A phenylalanine was the lone aromatic residue in this site on large ribosomal subunit protein uL22 from Rickettsia bellii. It formed a hydrophobic patch with a leucine and a methionine, on strands rich in lysine and arginine.

Target sequence: MVQENKNFATAKAKSIRVSPRKLNLVAAFIRNMKVSEALVQLTFSPKRISKVVKACLQSAVANAENNLGLDIDRLVITNATVGKALVMKRVMPRAKGRATRINKFFSNLYITVTEKEDN

Starting 65-residue minibinder: SELLESYEMREESVQEVIEEVAAGYPYEPYNANGETITKEEAMQILQAMLEEIEADIEAEEEEQQ

Predicted starting complex, target first:
């Protein structure tokens, strides 16, 4: 069978309980990185959210390899974008008339990996 | 697996917020466009999130058998 049209694969992770800003820091860090390097960096990252990002990246890689037959050693992260979803805001009363604002963000992550030539 | 752990982390996070809303925490919810929505609408969105994650977990567990 001849694969003639698609050299990229995508994955998404929705409903991630993290602010879009914090998630985007990790997404931007891996953007344009080779998949092999990104997996290493995410594996050894101390950030809790890096586990979710790694899992999403692994899903995109699995789609590329299993569904499209792409060469994992040539995959580059060509897109890593973050979307905002539901936000739950509240103010928690504190002593002495002070109040604390609490924002619980839900965010979405979208990853695209693309097979690239080395020249 | 790491993928299943990722789903379970997200499920736990959604469930926690659902329980807080049900307990009467005074959240002011906003949709993706930054618009205020009702508590009932937010609960529907949260339940849909939970259902989607649970379906993904079931699908992943079946593939691992």
């Amino acid at each position: 069978m001849v694969q003639e049209n698609k050299n990229f694969a995508t994955a998404k992770a929705k409903s991630i309980r993290v602010s879009p800003r914090k998630l985007n820091l990790v997404a931007a860090f891996i953007r344009n990185m080779k998949v092999s390097e990104a997996l290493v960096q995410l594996t050894f990252s101390p950030k809790r959210i890096s586990k979710v990002v790694k899992a999403c990246l692994q899903s995109a890689v699995a789609n590329a390899e299993n569904n499209l037959g792409l060469d994992i050693d040539r995959l580059v992260i060509t897109n890593a974008t973050v979307g905002k979803a539901l936000v739950m805001k509240r103010v928690m009363p504190r002593a002495k008339g002070r109040a604390t604002r609490i924002n619980k963000f839900f965010s979405n992550l979208y990853i695209t990996v693309t097979e690239k030539e080395d020249n | 697996s790491e993928l299943l752990e990722s789903y379970e982390m997200r499920e736990e996070s959604v469930q926690e917020v659902i329980e807080e809303v049900a307990a009467g925490y005074p959240y002011e919810p906003y949709n993706a466009n930054g618009e205020t929505i009702t508590k009932e609408e937010a609960m529907q969105i949260l339940q849909a999130m939970l259902e989607e994650i649970e379906a993904d977990i079931e699908a992943e567990e079946e593939e691992q058998q």

All structures and binding outcomes here were computer predictions from a model's assessment of the interface, with nothing measured.

That phenylalanine was target Phe106, and its partners were Leu86 and Met88. The binder covered them with residues from both helices, including Val17, Ile45, Leu46 and Met49. Between the helices, a short binder strand paired with the backbone of target Val87 and Lys89. Each design below was compared with its parent sequence, the best one up to that point.

## Design 1: R10T, N31D

Arg10, in the binder's first helix, lay against target Ala13 and Ile16 and hydrogen-bonded to the Lys14 backbone, while loop residue Asn31 grazed target Ala85. The double mutant was predicted to bind far more weakly. It could not be placed reliably on the target, so no contacts showed which mutation was responsible.

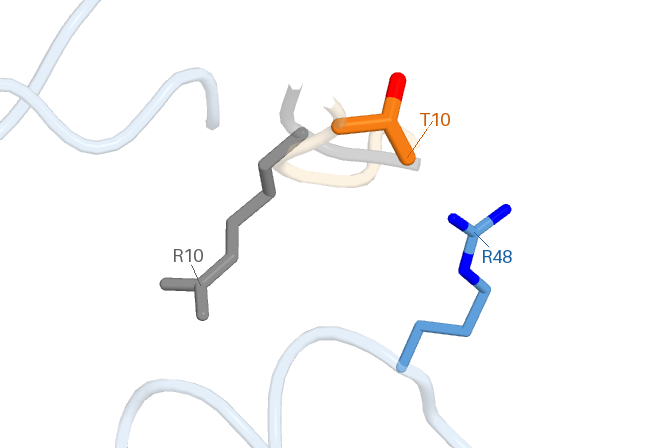
R10T near target Arg48, with the old binder overlaid on the new pose (old side chain gray, new one orange, target residues blue). These views use one predicted model apiece and draw its polar contacts as dashes; the text counts only contacts that most of the models share.

## Design 2: R10T, V14I, A32K

The same Arg10 mutation came with changes at Val14, which touched target Phe106, and Ala32, which touched target Ala85. Predicted binding was slightly tighter, and this became the parent sequence. Thr10 rested on target Ser15, Ile14 only brushed Ser15 and Phe106, and Lys32 kept the Ala85 contact. The arginine was evidently dispensable here, which cast suspicion on N31D in design 1.

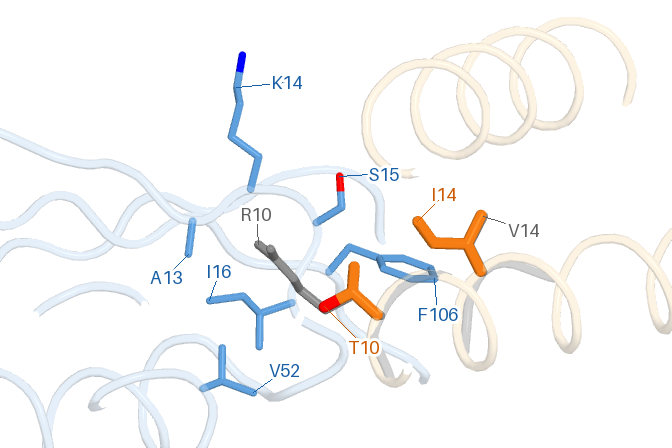
R10T and V14I with target Ala13 to Ile16, Val52 and Phe106.

## Design 3: S6V

Binder Ser6 scarcely reached Val52 and Ala55 on the target helix. With valine, predicted binding was essentially unchanged, and the parent sequence stayed. Val6 packed against both residues, but binder Glu2 lost its packing on target Lys54 and its hydrogen bond to Gln58, possibly cancelling the gain.

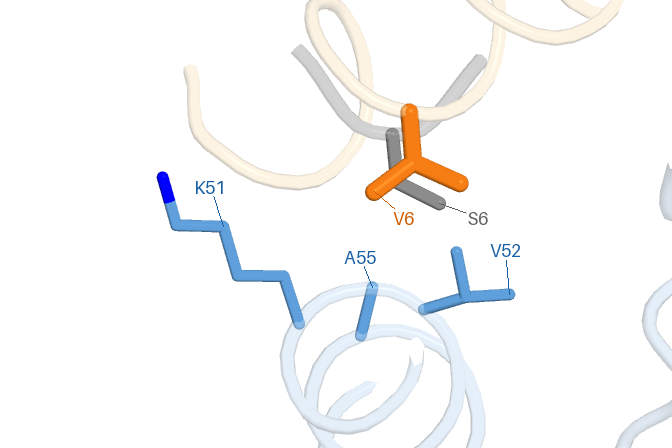
S6V with target Lys51, Val52 and Ala55.

## Design 4: Y27Q, E28Y, Y30W

Binder Tyr27 lay across target Met88, Lys89 and Arg90, while Glu28 and Tyr30 supplied the backbone pairing. This design was predicted to bind much more weakly and had no dependable pose. Changing all three probably disturbed the strand and its supporting packing.

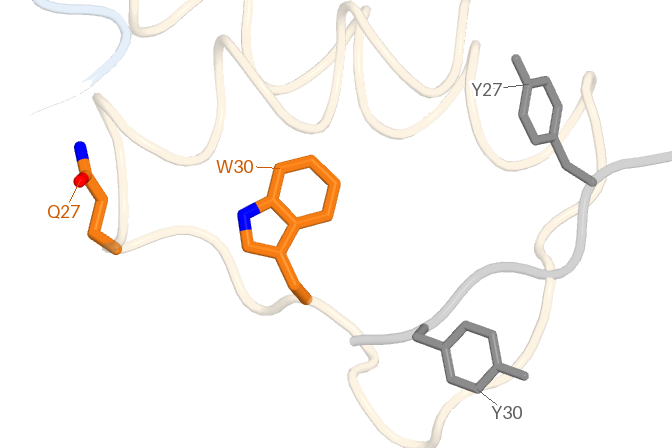
Y27Q and Y30W, with the old binder overlaid on the new pose.

## Design 5: E2A, Y25E, N31D

Binder Glu2 made a salt bridge to target Lys54 and a hydrogen bond to Gln58, Tyr25 leaned on target Arg90, and Asn31 skimmed target Ala85. The model had this design binding more weakly. Ala2 gave up both polar contacts, Glu25 formed a salt bridge with Arg90, and binder Val17 came off target Met88. Asp31 still skimmed Ala85, so its contacts revealed no penalty.

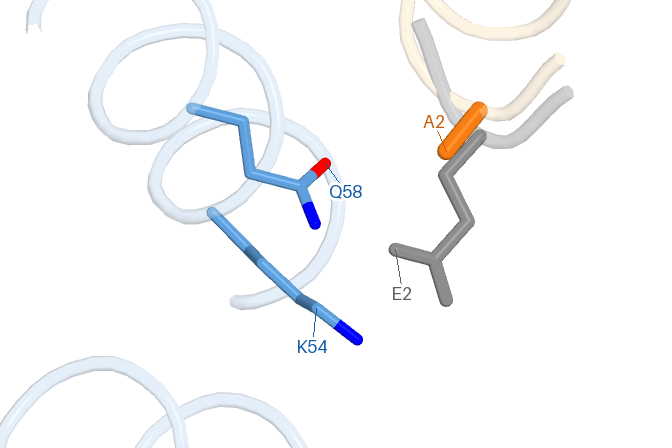
E2A with target Lys54 and Gln58.

## Design 6: M9D, Y30V, K32I

Binder Met9 lightly touched target Arg48 and Val52, Tyr30 paired with target Val87 and lay along Lys89, and Lys32 met target Ala85. Predicted binding fell sharply, leaving no trustworthy pose. Losing the tyrosine ring was a plausible cause, though it was not tested alone.

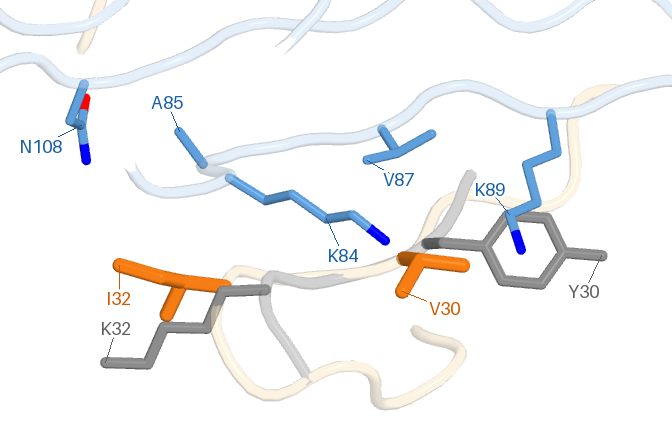
Y30V and K32I with target Lys84, Ala85, Val87, Lys89 and Asn108.

## Design 7: S13Y, V17M, Y30I

Binder Ser13 touched target Arg17, Val17 covered target Met88 and Phe106, and Tyr30 sat against target Lys89. The result was predicted to bind far more weakly. Yet Tyr13 and Met17 both reached target Lys104 and Phe106, and Ile30 kept the strand contacts. Binder Glu2 lost its hold on target Lys54 and Gln58, perhaps because the bulkier residues shifted the helix, but the contacts did not explain so large a drop.

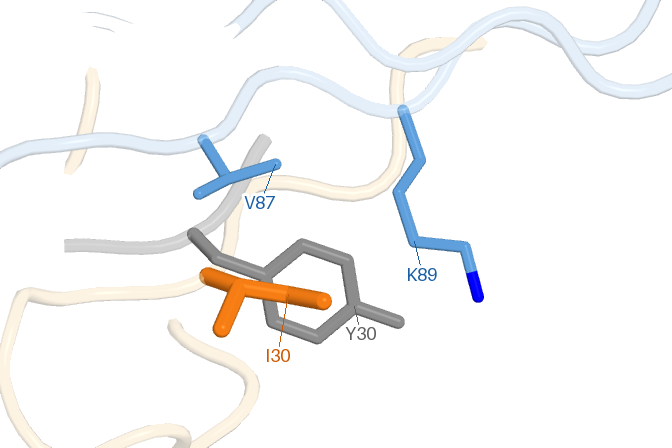
Y30I with target Val87 and Lys89.

## Design 8: E2A, S6V, Y25E

In the parent sequence, Glu2 engaged target Lys54 and Gln58, Ser6 grazed target Val52 and Ala55, and Tyr25 lay on target Arg90. Slightly tighter predicted binding made this the new parent sequence. Val6 gave Val52 a hydrophobic partner and Glu25 gave Arg90 an opposite charge, while Ala2 made only faint contact. Design 5 differed only in carrying N31D instead of S6V, suggesting that Asp31 hurt, Val6 helped in this setting, or both.

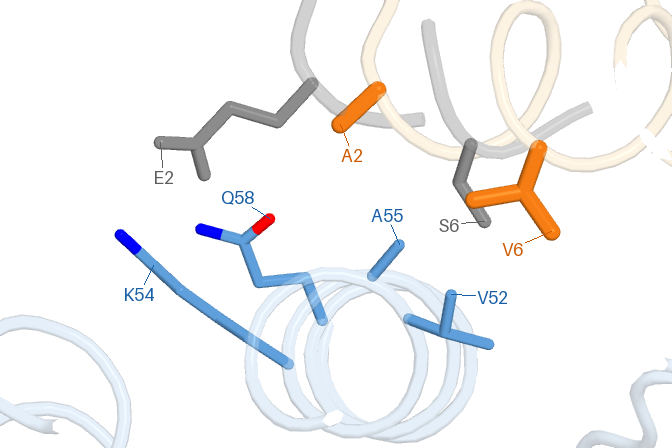
E2A and S6V with target Val52, Lys54, Ala55 and Gln58.

## Design 9: L3W, I45R, M49I

Binder Leu3 touched target Ala55. On the second helix, Ile45 and Met49 covered target Leu86, with Met49 also reaching Phe106. The mutant was predicted to bind much more weakly, and its placement was uncertain. Putting a charge against Leu86 was a likely problem, although tryptophan's bulk or isoleucine's branching could also have contributed.

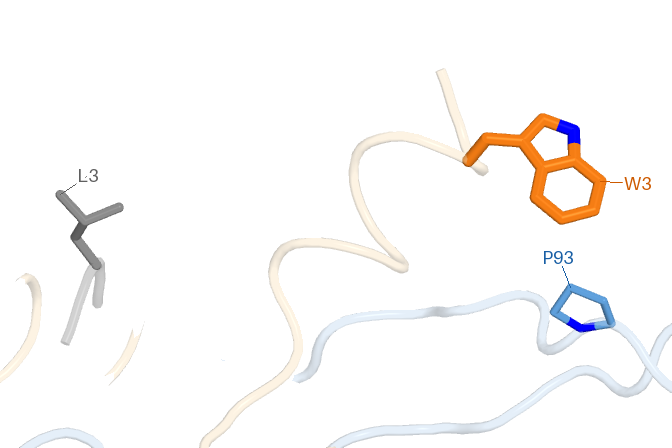
L3W near target Pro93, with the old binder overlaid on the new pose.

## Design 10: V6T, T10Q, E62A

Binder Val6 and Thr10 contacted target Val52 and Ser15 respectively, and Glu62 had no lasting partner. Binding came out weaker in the prediction. Thr6 still packed on Val52, but Gln10 traded Ser15 for a hydrogen bond to the target Lys14 backbone. That bond may not have repaid the cost of ordering a long, flexible side chain.

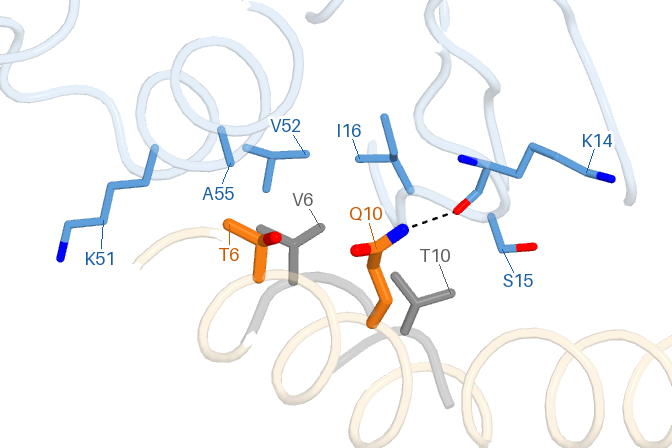
V6T and T10Q with target Lys14 to Ile16, Lys51, Val52 and Ala55.

## Design 11: E8Y, M9E, T36L

None of binder Glu8, Met9 or Thr36 had a steady target contact in the parent sequence. This design was predicted to bind slightly more tightly, and all three mutations were carried forward. Only Glu9 found a partner, forming a salt bridge with target Arg48, which made it the likeliest contributor.

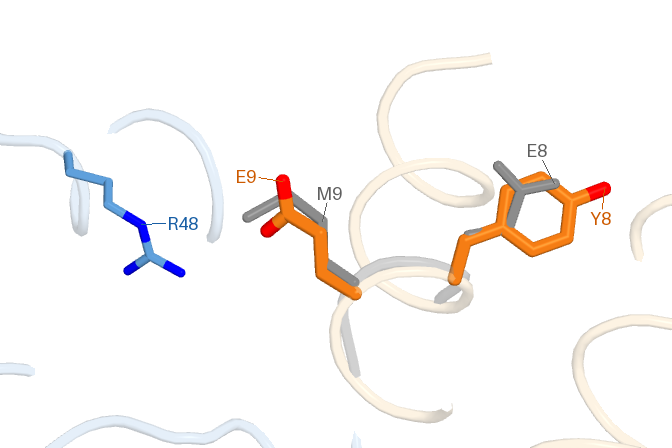
M9E and E8Y with target Arg48.

## Design 12: Y27M, Y30W, E52W

Binder Tyr27 spanned target Met88, Lys89, Arg90 and Lys104, Tyr30 held the strand pairing, and Glu52 had a salt bridge to target Lys14. A large loss of predicted binding followed. Met27 reached only Met88 and Arg90, Trp30 preserved the pairing, and Trp52 touched Lys14 without matching its charge. Thinner packing and the lost salt bridge may both have mattered.

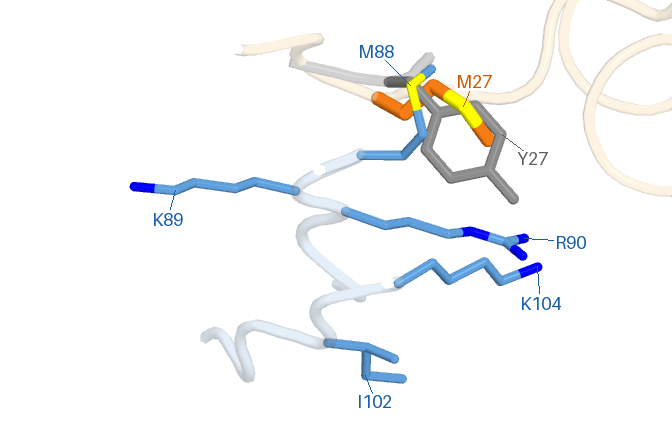
Y27M with target Met88, Lys89, Arg90, Ile102 and Lys104.

## Design 13: T10Q, N31D, E62A

Binder Thr10 rested on target Ser15, Asn31 brushed target Ala85, and Glu62 made no regular contact. Together, the mutations were predicted to weaken binding. Gln10 again exchanged Ser15 for the target Lys14 backbone, while Asp31 and Ala62 gained nothing. All three had appeared in earlier losses, so the blame could not be separated.

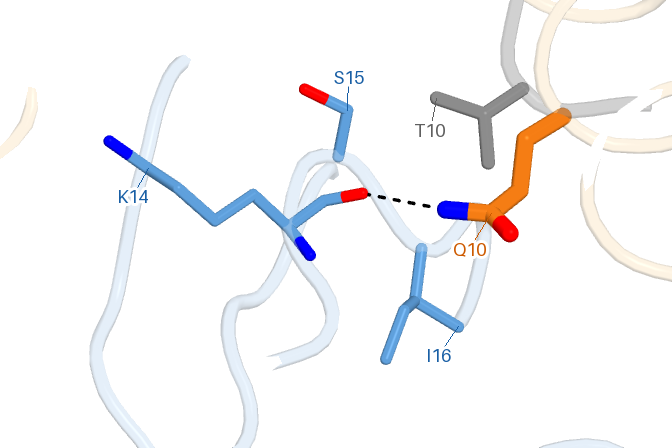
T10Q with target Lys14, Ser15 and Ile16.

## Design 14: S13N, G34D

Binder Ser13 touched target Arg17, and loop residue Gly34 had no stable partner. The pair was predicted to bind a little more tightly and became the parent sequence. Asn13 stayed on Arg17, while Asp34 formed a salt bridge with target Lys84, plausibly another useful charge match on this basic surface.

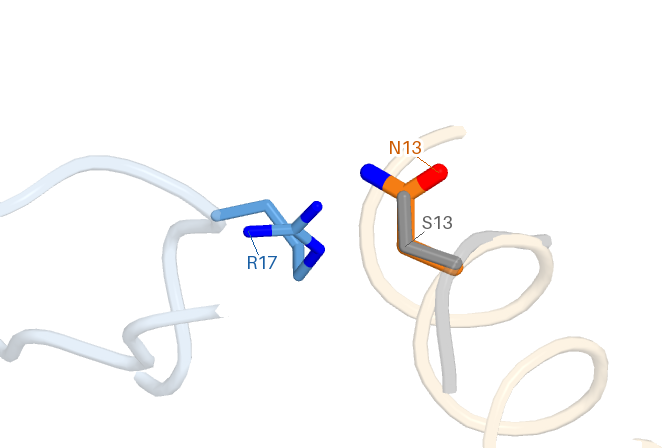
S13N with target Arg17.

## Design 15: L3M

By now, binder Leu3 only grazed target Ala55, Cys56 and Ser59. Methionine tightened predicted binding slightly and was kept. Met3 settled against Ala55 and Cys56, probably because its longer, unbranched chain could reach these small residues. As the sole mutation, it could take the credit.

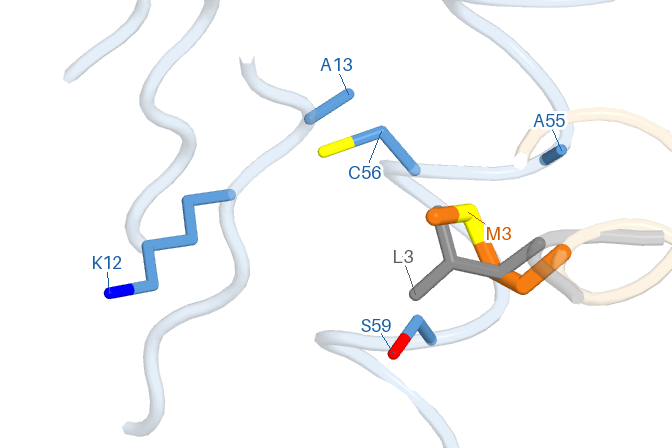
L3M with target Lys12, Ala13, Ala55, Cys56 and Ser59.

## Design 16: A2E, E25Y, D34G

These reversions replaced binder Ala2, which touched target Ala55, and Glu25 and Asp34, which paired with target Arg90 and Lys84. Predicted binding hardly moved, so the parent sequence was retained. Both loop salt bridges vanished, but Tyr25 packed on Arg90, and binder Glu2 and Glu5 paired with target Lys54 and Lys51. One set of charge pairs seemed able to stand in for another.

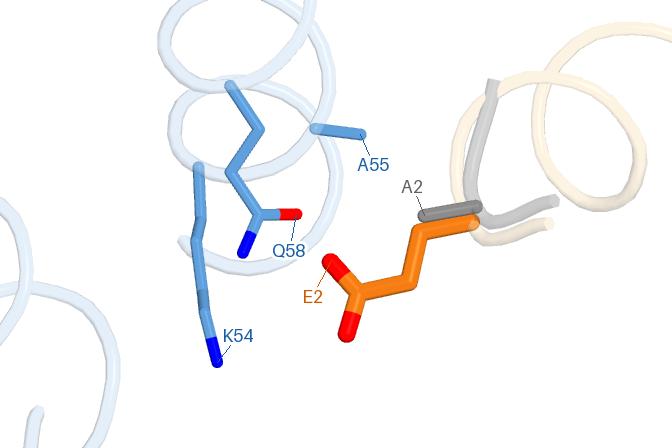
A2E with target Lys54, Ala55 and Gln58.

## Design 17: A2E, T10Q, K32A

Binder Ala2, Thr10 and Lys32 contacted target Ala55, Ser15 and Ala85 respectively. This combination was predicted to bind more weakly. Glu2 regained target Lys54 and Ala32 kept Ala85, but Gln10 again switched to the target Lys14 backbone. Binder Glu9 and Val17 also lost target Arg48 and Met88, so the first helix may have been seated less well.

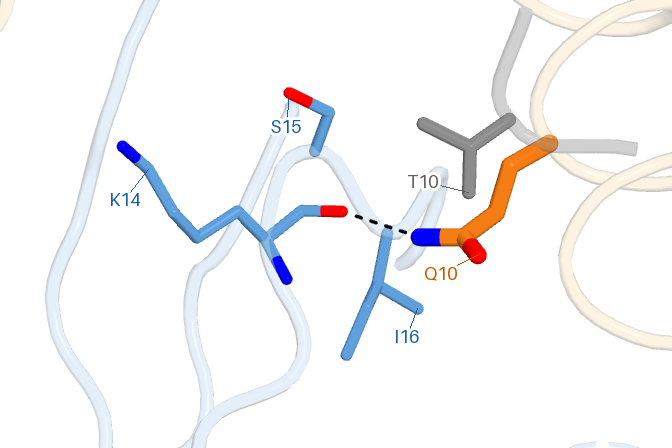
T10Q with target Lys14, Ser15 and Ile16.

## Design 18: V6M, K32Y, I45V

Binder Val6 sat on target Val52, Lys32 on target Ala85, and Ile45 on target Leu86. The prediction was for far weaker binding, with no reliable pose. Shortening residue 45 may have loosened the hydrophobic patch, though either larger side chain could also have interfered.

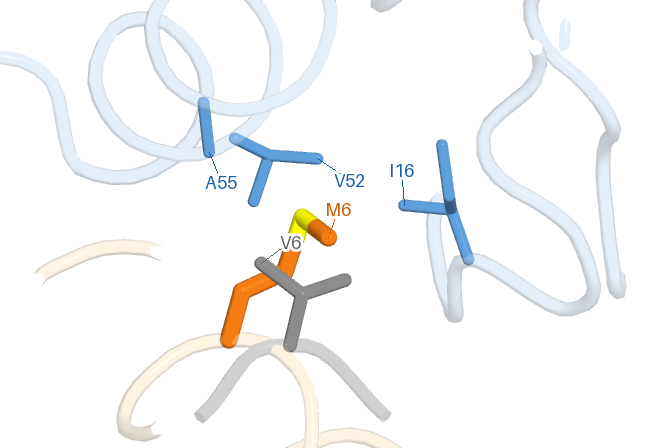
V6M with target Ile16, Val52 and Ala55.

## The resulting binder

Design 15 was the best overall. After a series of slight gains, it was predicted to bind far more tightly than the starting binder, with a confidently modelled interface.

Final sequence: SAMLEVYYETEENIQEVIEEVAAGEPYEPYNKNDELITKEEAMQILQAMLEEIEADIEAEEEEQQ

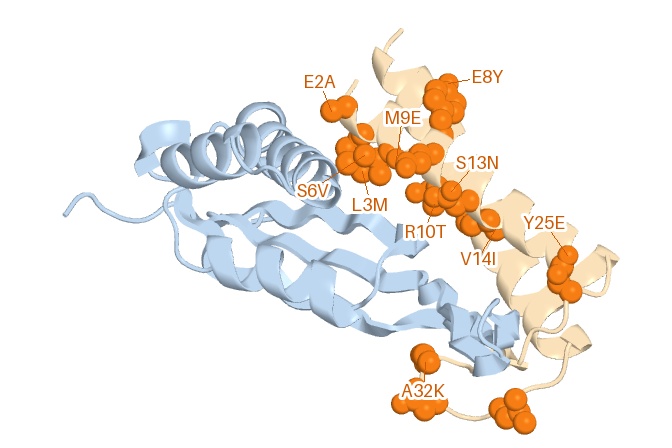
The final complex, with the target pale blue, the binder pale orange and side chains that differ from the start as orange spheres.

The predictions favored hydrophobic cover for target Leu86, Met88 and Phe106, supplied by binder Val17, Pro29, Ile45, Leu46 and Met49. They also favored backbone pairing through binder residues 28 and 30, with tyrosines at 27 and 30. On the first helix, nonpolar Met3 and Val6 suited target Ala55, Cys56 and Val52, and compact Thr10 suited target Ser15.

Around that core, the model favored acidic binder residues at 9, 20, 25, 28, 34 and 52, facing the target's lysines and arginines, although some of these pairs appeared interchangeable. Every design that replaced binder Tyr30 or Ile45 was predicted to bind far more weakly, as were both that replaced Tyr27, and every design with Gln10 or Asp31 also lost ground. None of those mutations was tested alone, but they were the ones the predictions most consistently argued for avoiding.